Q: How can a small protein grip a sheet where greasy methionines lie among charged side chains? The target is a TfoX N-terminal domain-containing protein from Actinomycetes, and the binder has 88 residues.

Target: MNARDELVERLREHLAEEPVTREISMFGGRALMVNEKMAVCALKDGDLLVRVDAGEHDDLLRRPGAEQAEMGAGREMGPGWIAVAGESIGRDEELVFWLEKALEYNRAVTRT

Starting binder: RRRRRREARRRIRERIARLVAKNPRRLLAVEDALEVLPSSLYKQGGPIDEEDDEPYEIEIDGESGDYTPAEGELFLEEVRAEIRRLAQ

Predicted starting complex, target first:
């Protein structure tokens, strides 16, 4: 089982009580949609991509393993999109921190 | 001028038509994921290499297809075009 698939399993476990409406695979990554809005994505290399509140973006970037998420063709995805290195979320408490931030954003934008 | 690109676009449009026939709102979830998932391509060294034929799976609602990175960009283009059409 590769690093992406291992991360997906961990995400499913920690999101078991959330209304995950679907999973979508594209470009080697797998996105987990909560209320039809992307919350988190396990990337091809085992890194985690999260969508967070744009106002918290700069603070969250200072955390270990956090980087501004970038789109193909060299474009940045803008405030609120953070890629987190897989080696910085080896412990469940580190993963849960990022999941809670992503779910906080997701609930705010889906009004749930 | 590549015949492969025209054939890929036709396949993609047919798949999008099936998604819309079931529920047009499914395209919104797909578009949202597509804004995210190209970041995997960046970590492979920048812009999409059109010579890269390593396929990636696009699975939506249990229907799966394999696409090269260039075909994945076509898929995104067609999803966005369809969303614009439906918004009118």
């Amino acid at each position: 089982m590769n690093a992406r698939d291992e991360l997906v399993e961990r995400l499913r476990e920690h999101l078991a009580e959330e209304p995950v409406t679907r999973e979508i695979s594209m470009f080697g990554g797998r996105a987990l949609m909560v209320n039809e809005k992307m919350a988190v994505c396990a990337l091809k290399d085992g890194d985690l991509l999260v969508r967070v509140d744009a106002g918290e973006h700069d603070d969250l970037l200072r955390r270990p393993g956090a980087e501004q998420a970038e789109m193909g063709a060299g474009r940045e995805m803008g405030p609120g999109w953070i890629a987190v290195a897989g080696e910085s979320i080896g412990r469940d408490e580190e993963l849960v921190f990022w999941l809670e931030k992503a779910l906080e954003y997701n609930r705010a934008v889906t009004r749930t | 001028r590549r015949r492969r690109r025209r054939e890929a676009r036709r396949r993609i449009r047919e798949r999008i038509a099936r998604l819309v026939a079931k529920n047009p709102r499914r395209l919104l979830a797909v578009e949202d994921a597509l804004e995210v998932l190209p970041s995997s391509l960046y970590k492979q060294g920048g812009p999409i290499d059109e010579e890269d034929d390593e396929p990636y799976e696009i699975e939506i609602d249990g229907e799966s297809g394999d696409y090269t990175p260039a075909e994945g960009e076509l898929f995104l283009e067609e999803v966005r075009a369809e969303i614009r059409r439906l918004a009118q």

A: Nonpolar surfaces need covering without burying unpaired charges. Every structure and outcome here is computed, not measured.

Q: The starting binder has no reliable placement on the target. What do R26P, V30W and G72L do to its helices?

A: The variant ranks worse. It too lacks a reliable placement, so contacts cannot explain why.

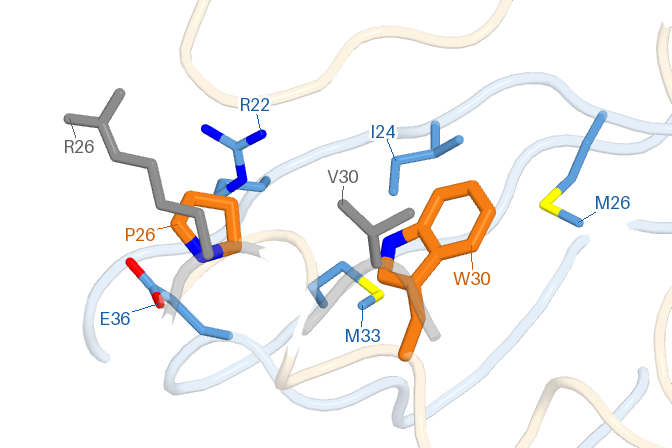
V30W and R26P near target Ile24 and Met33, with old side chains gray, new ones orange and target residues blue. These views use one predicted model apiece and draw its polar contacts as dashes; a bond that most other predictions lack is treated as absent in the text.

Q: What about L41M in the second helix, with E59Q and I60E in the first strand?

A: This step also ranks worse, again without a dependable interface to interpret.

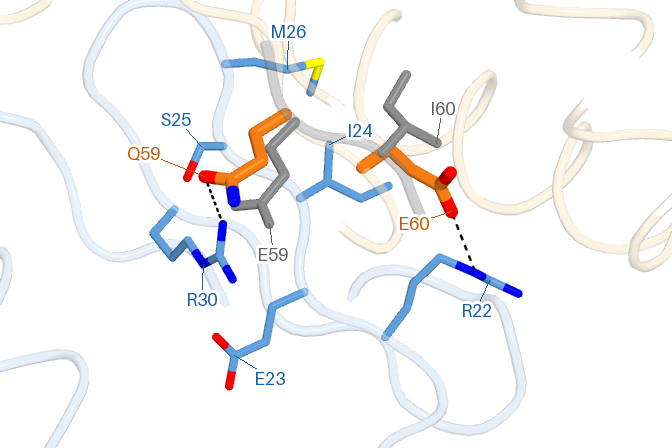
E59Q and I60E near target Ile24, Ser25 and Arg30.

Q: And R26Y in the second helix, D52N in a loop and E73R in the third helix?

A: The modelled interaction gets stronger, and this becomes the working design. The binder now docks, its Tyr26 lying against target Arg22 and hydrogen-bonding to it. The other replacements make no lasting contact, so tyrosine is the likeliest contributor, though it is not isolated.

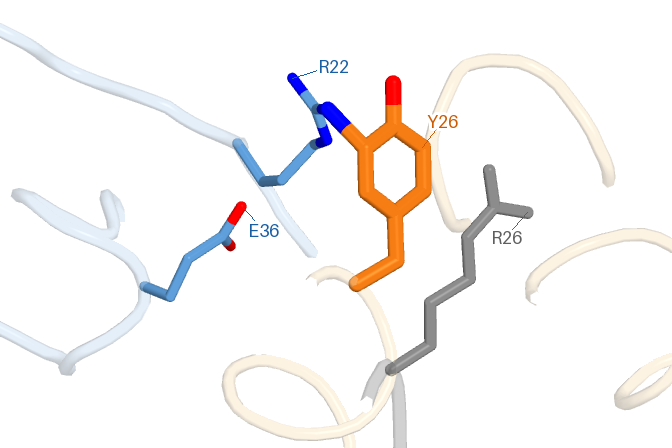
R26Y with target Arg22 and Glu36.

Q: Binder Leu28 grazes target Glu36, Lys43 brushes the target's Glu70 loop, and Ile60 rests on target Ile24. What follows from L28N, K43R and I60L?

A: The ranking hardly moves, and none is kept. Binder Arg43 pairs with target Asp47 and Gln44 reaches target Lys44, while the other two replacements keep their contacts. The additions bring no evident net gain.

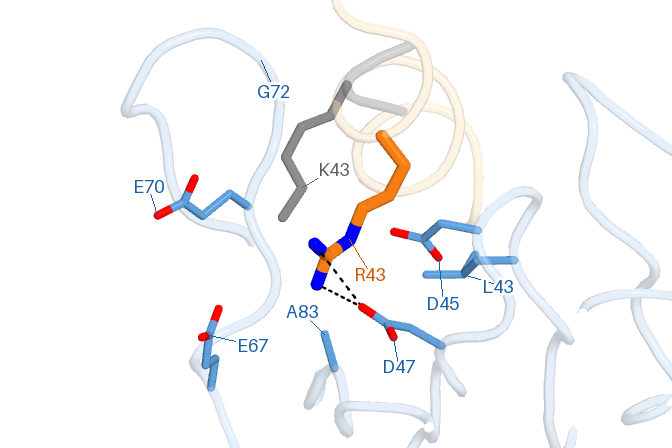
K43R among target Asp47, Glu67 and Glu70.

Q: Binder Leu34, Ile48 and Ile60 touch target Met26, Gly72 and Ile24, respectively. How do L34V, I48H and I60V fare?

A: They give a poorer predicted binder with uncertain docking. Shorter valines may fall short of their nonpolar partners, or the loop histidine may fit badly.

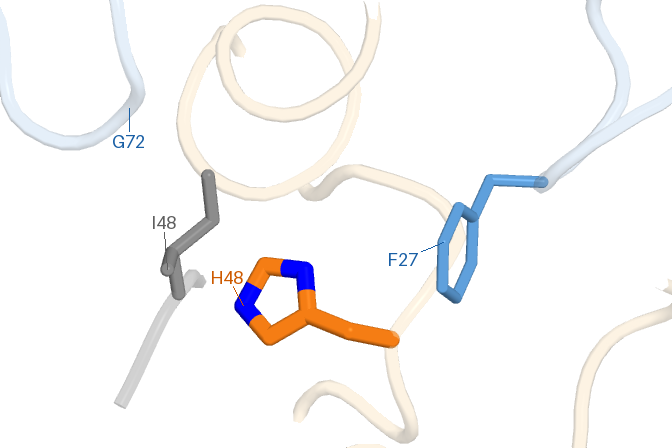
I48H overlaid on the earlier pose, near target Phe27 and Gly72.

Q: In the second helix, Leu37 meets target Met26, Met38 and Cys41, and Leu41 meets target Phe27 and Gly29. What about L37F and L41Y?

A: Predicted binding stays about level, so the leucines remain. Binder Phe37 adds target Phe27, Gly29 and Ala31, while Tyr41 switches to target Leu43 and Leu49. The rings seem to fit without any advantage.

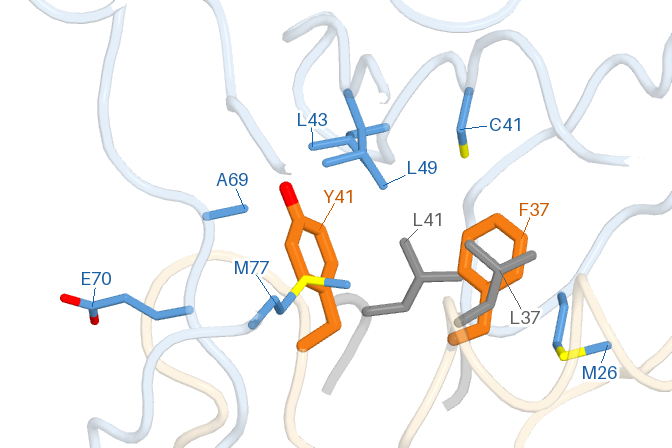
L37F and L41Y with target Met26, Cys41, Leu43 and Leu49.

Q: Binder Lys43 skims the target's Glu70 loop, and Gln44 skims target Asp45. What do K43R and Q44S change?

A: The variant ranks about the same and is set aside. Arginine again pairs with target Asp47, while serine has no steady partner. That salt bridge appears insufficient here.

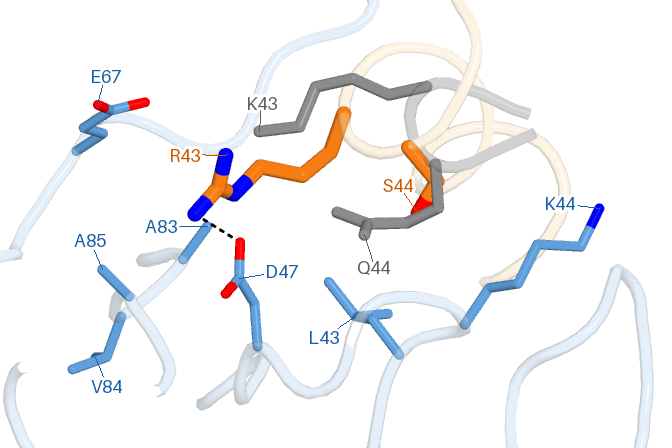
K43R and Q44S near target Lys44, Asp47 and Glu67.

Q: Binder Arg25 touches target Glu36, Ala29 touches target Met33 and Glu36, and Ser40 touches target Met77. What happens with R25Y, A29W and S40H?

A: The design ranks far worse and loses its defined placement. Tryptophan may overcrowd a spot that suits alanine, although any of the three could be responsible.

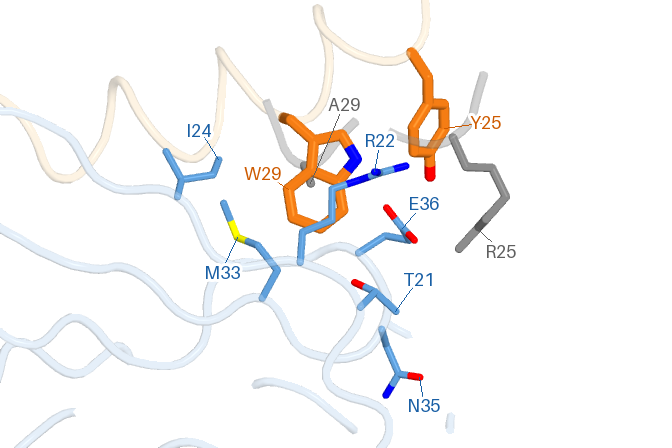
A29W and R25Y near target Met33 and Glu36.

Q: Binder Glu59 makes a backbone hydrogen bond to target Ser25 and a salt bridge to target Arg30. Leu37 sits on the patch around target Met26, and Ile60 on target Ile24. What about L37I, E59L and I60L?

A: They are predicted to diminish binding, and docking becomes uncertain. Leucine cannot supply the salt bridge, and isoleucine's early branch may suit the helix less well.

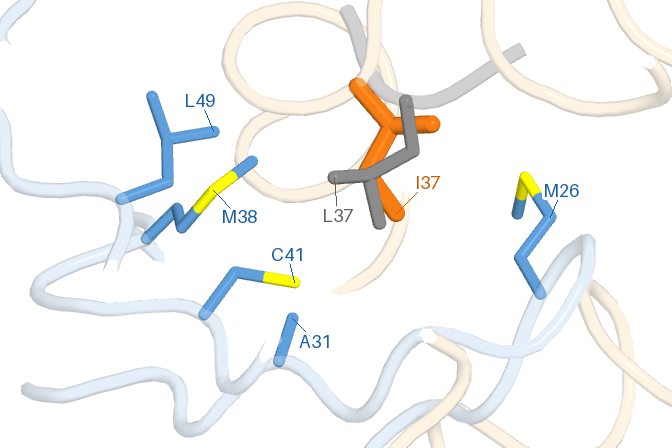
L37I overlaid on the earlier pose, near target Met26, Met38 and Cys41.

Q: Binder Val30 only grazes target Ile24, and Ser40 lies against target Met77. What do V30M and S40M do?

A: This variant is predicted to bind far more tightly and becomes the working design. Binder Met40 reaches target Leu49, Ala69, Met77 and Trp81, and Lys43 gains a salt bridge to target Glu70. With Met30 still making only glancing contact, the likelier cause is flexible Met40 filling a nonpolar hollow.

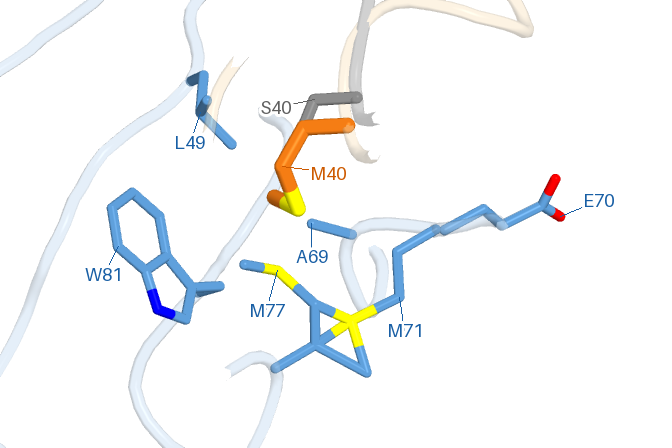
S40M among target Leu49, Ala69, Met77 and Trp81.

Q: Binder Lys43 now pairs with target Glu70, Leu28 still grazes target Glu36, and Leu37 covers target Met26, Met38 and Cys41. How do L28N, L37F and K43R fare here?

A: They rank better, and all are carried forward. The binder shifts: Phe37 meets target Met26 and Phe27, Arg43 bridges target Asp47 and Glu67, and Ser39 hydrogen-bonds to the backbone of target Glu70. Asn28 stays peripheral, while Met40 now lies against target Met26, Phe27, Gly29, Cys41 and Leu43. Each replacement appears in an earlier neutral step, so the benefit probably depends on their combination or on the new methionines.

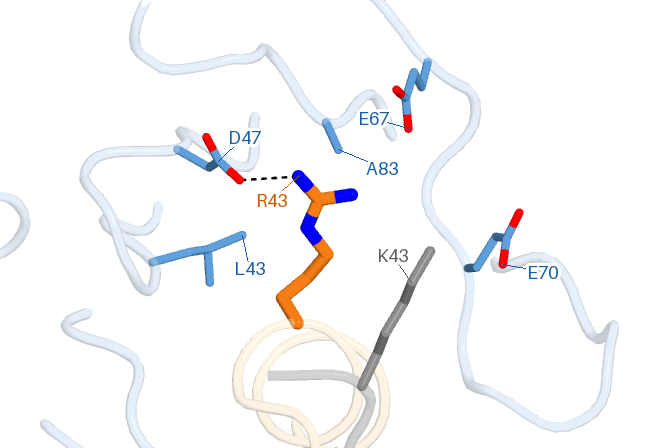
K43R with target Leu43, Asp47, Glu67 and Glu70.

Q: Binder Asp32 pairs with target Lys37 and Arg51, Val36 nestles against target Met38, Met77 and Trp81, and Pro38 touches target Met71. What about D32E, V36A and P38Q?

A: The modelled interaction gets much weaker. Glutamate keeps target Lys37 but loses Arg51 and Met33, alanine loses target Met77, and glutamine leaves target Met71. Side-chain length and shape seem to matter even when charge is preserved.

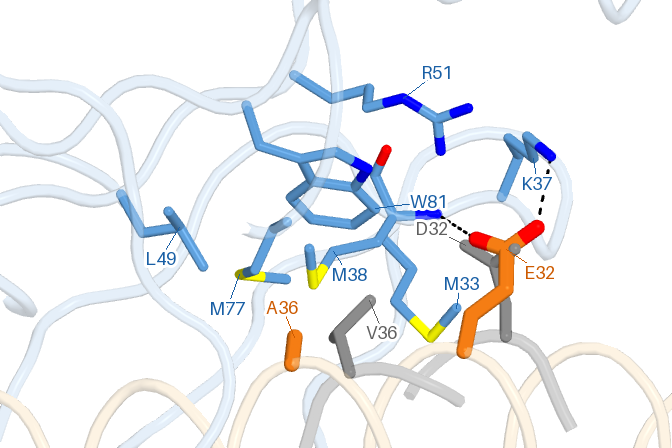
D32E and V36A with target Lys37, Arg51, Met77 and Trp81.

Q: With binder Met40 on the patch around target Cys41, and Ile60 on target Ile24, what do M40P and I60L do?

A: The result ranks far worse, with no trustworthy placement. Proline lacks both methionine's reach and the backbone hydrogen that a helix uses, making it the main suspect.

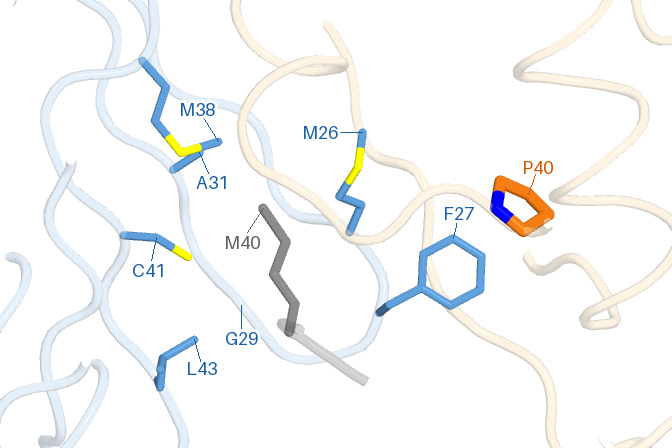
M40P overlaid on the earlier pose, near target Met26, Phe27 and Cys41.

Q: Suppose M40P and I60L come with M30V, where binder Met30 now rests on target Ile24?

A: That is a far poorer predicted binder than the working design. The pose shifts, Pro40 has no steady partner, and Val30 scarcely reaches target Ile24. Binder Ser39 and Tyr42 lose their hydrogen bonds to target Glu70, suggesting disruption along the helix.

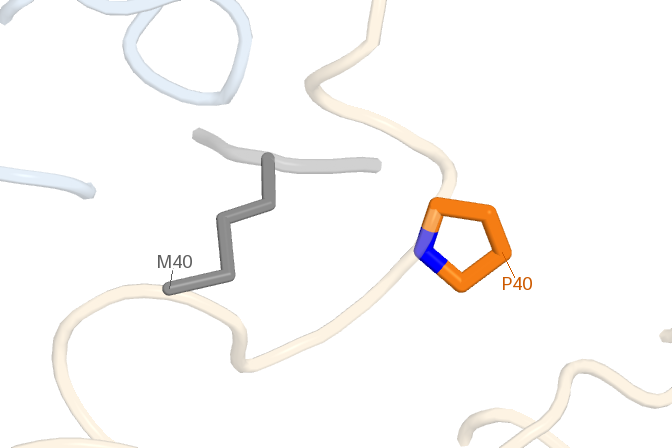
M40P, with no target residue near enough to draw.

Q: And M40P at that same patch with E14R and I83K, whose original residues in the first and third helices make no steady target contact?

A: Binding is predicted to be much weaker. Binder Pro40 merely brushes target Gly72, and Tyr42 loses that loop. The other replacements stay off the target, again implicating proline.

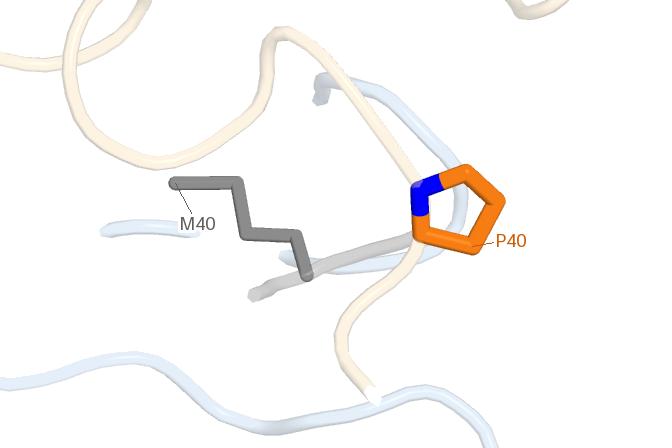
M40P, with the old binder overlaid on the new pose.

Q: Binder Phe37 covers target Met26 and Phe27, while Gln44 and Glu57 hydrogen-bond to the backbones of target Gly28 and Phe27, respectively. What about F37Y, Q44M and E57Q?

A: They are predicted to diminish binding sharply. Binder Tyr37 loses target Met26, and Met44 adds packing on target Phe27 but forfeits the hydrogen bond. Gln57 keeps its backbone pairing. A hydroxyl in greasy surroundings or the missing glutamine amide could explain the cost.

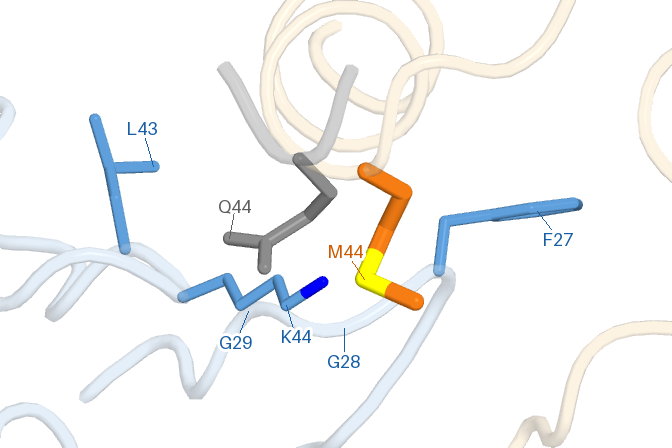
Q44M beside target Phe27, Gly28 and Lys44.

Q: Binder Leu41 now just skims target Phe27, and Ile60 contacts target Ile24. How do L41Y and I60L fare?

A: They rank far worse. Tyrosine settles on target Phe27 and leucine adds target Arg22, but binder Ile58 and Pro69 lose target Phe27, and Met30 loses target Ile24. The new ring may displace more useful packing.

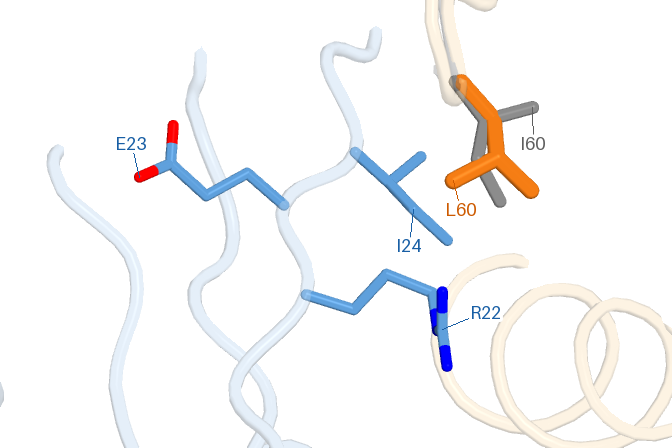
I60L with target Arg22, Glu23 and Ile24.

Q: What if M40P and L41Y together replace those neighbours near target Phe27?

A: The modelled interaction weakens greatly. The binder shifts, with Tyr41 touching target Leu43 and Pro40 finding no steady partner. Binder Ala29, Val36 and Ser39 all lose contacts, plausibly because the helix sits less well.

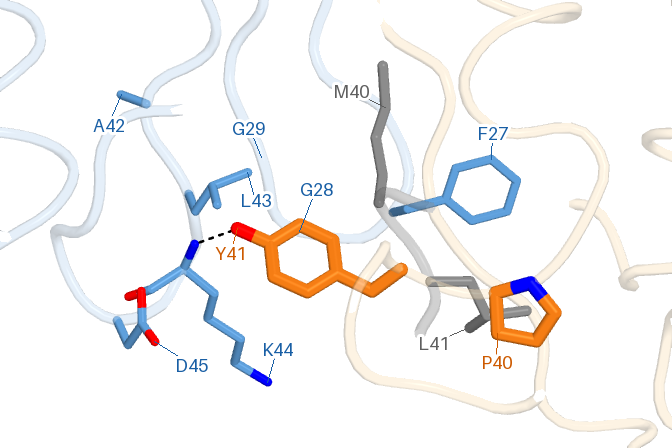
M40P and L41Y near target Phe27, Gly29 and Leu43.

Q: Which design comes out best overall?

A: The one carrying R26Y, L28N, V30M, L37F, S40M, K43R, D52N and E73R, which ranks far better than the start and has a confidently predicted interface.

Its sequence: RRRRRREARRRIRERIARLVAKNPRYLNAMEDALEVFPSMLYRQGGPIDEENDEPYEIEIDGESGDYTPAEGRLFLEEVRAEIRRLAQ

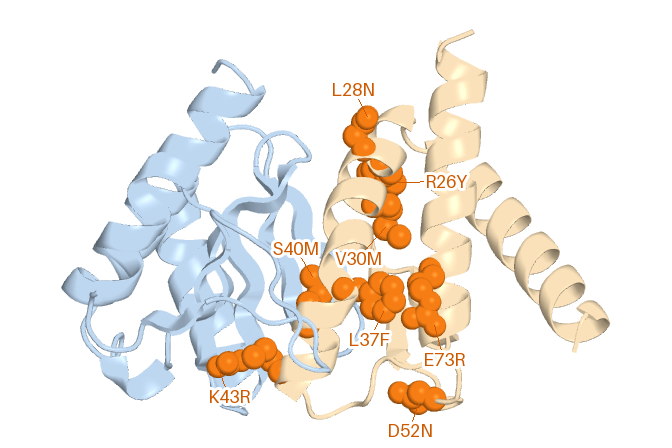
The final complex, with the target pale blue, the binder pale orange and side chains that differ from the start as orange spheres.

Q: What does this target want from a binder?

A: The predictions favor a helix with a nonpolar centre: binder Val36, Phe37 and a long, flexible Met40 against the surface around target Met26, Phe27 and Met38. Polar partners surround it, with binder Tyr26 on target Arg22, Asp32 on target Lys37 and Arg51, Arg43 on target Asp47 and Glu67, and Gln44 on the target backbone. Alongside, binder Glu57 and Glu59 pair backbone to backbone with target Phe27 and Ser25, while Ile60 covers target Ile24.

Above all, they disfavor proline at binder position 40. Bulk at 29, reshaping 32 and 36, and tyrosine at 37 or 41 in the final pose also look risky, though those replacements only appear in company with others.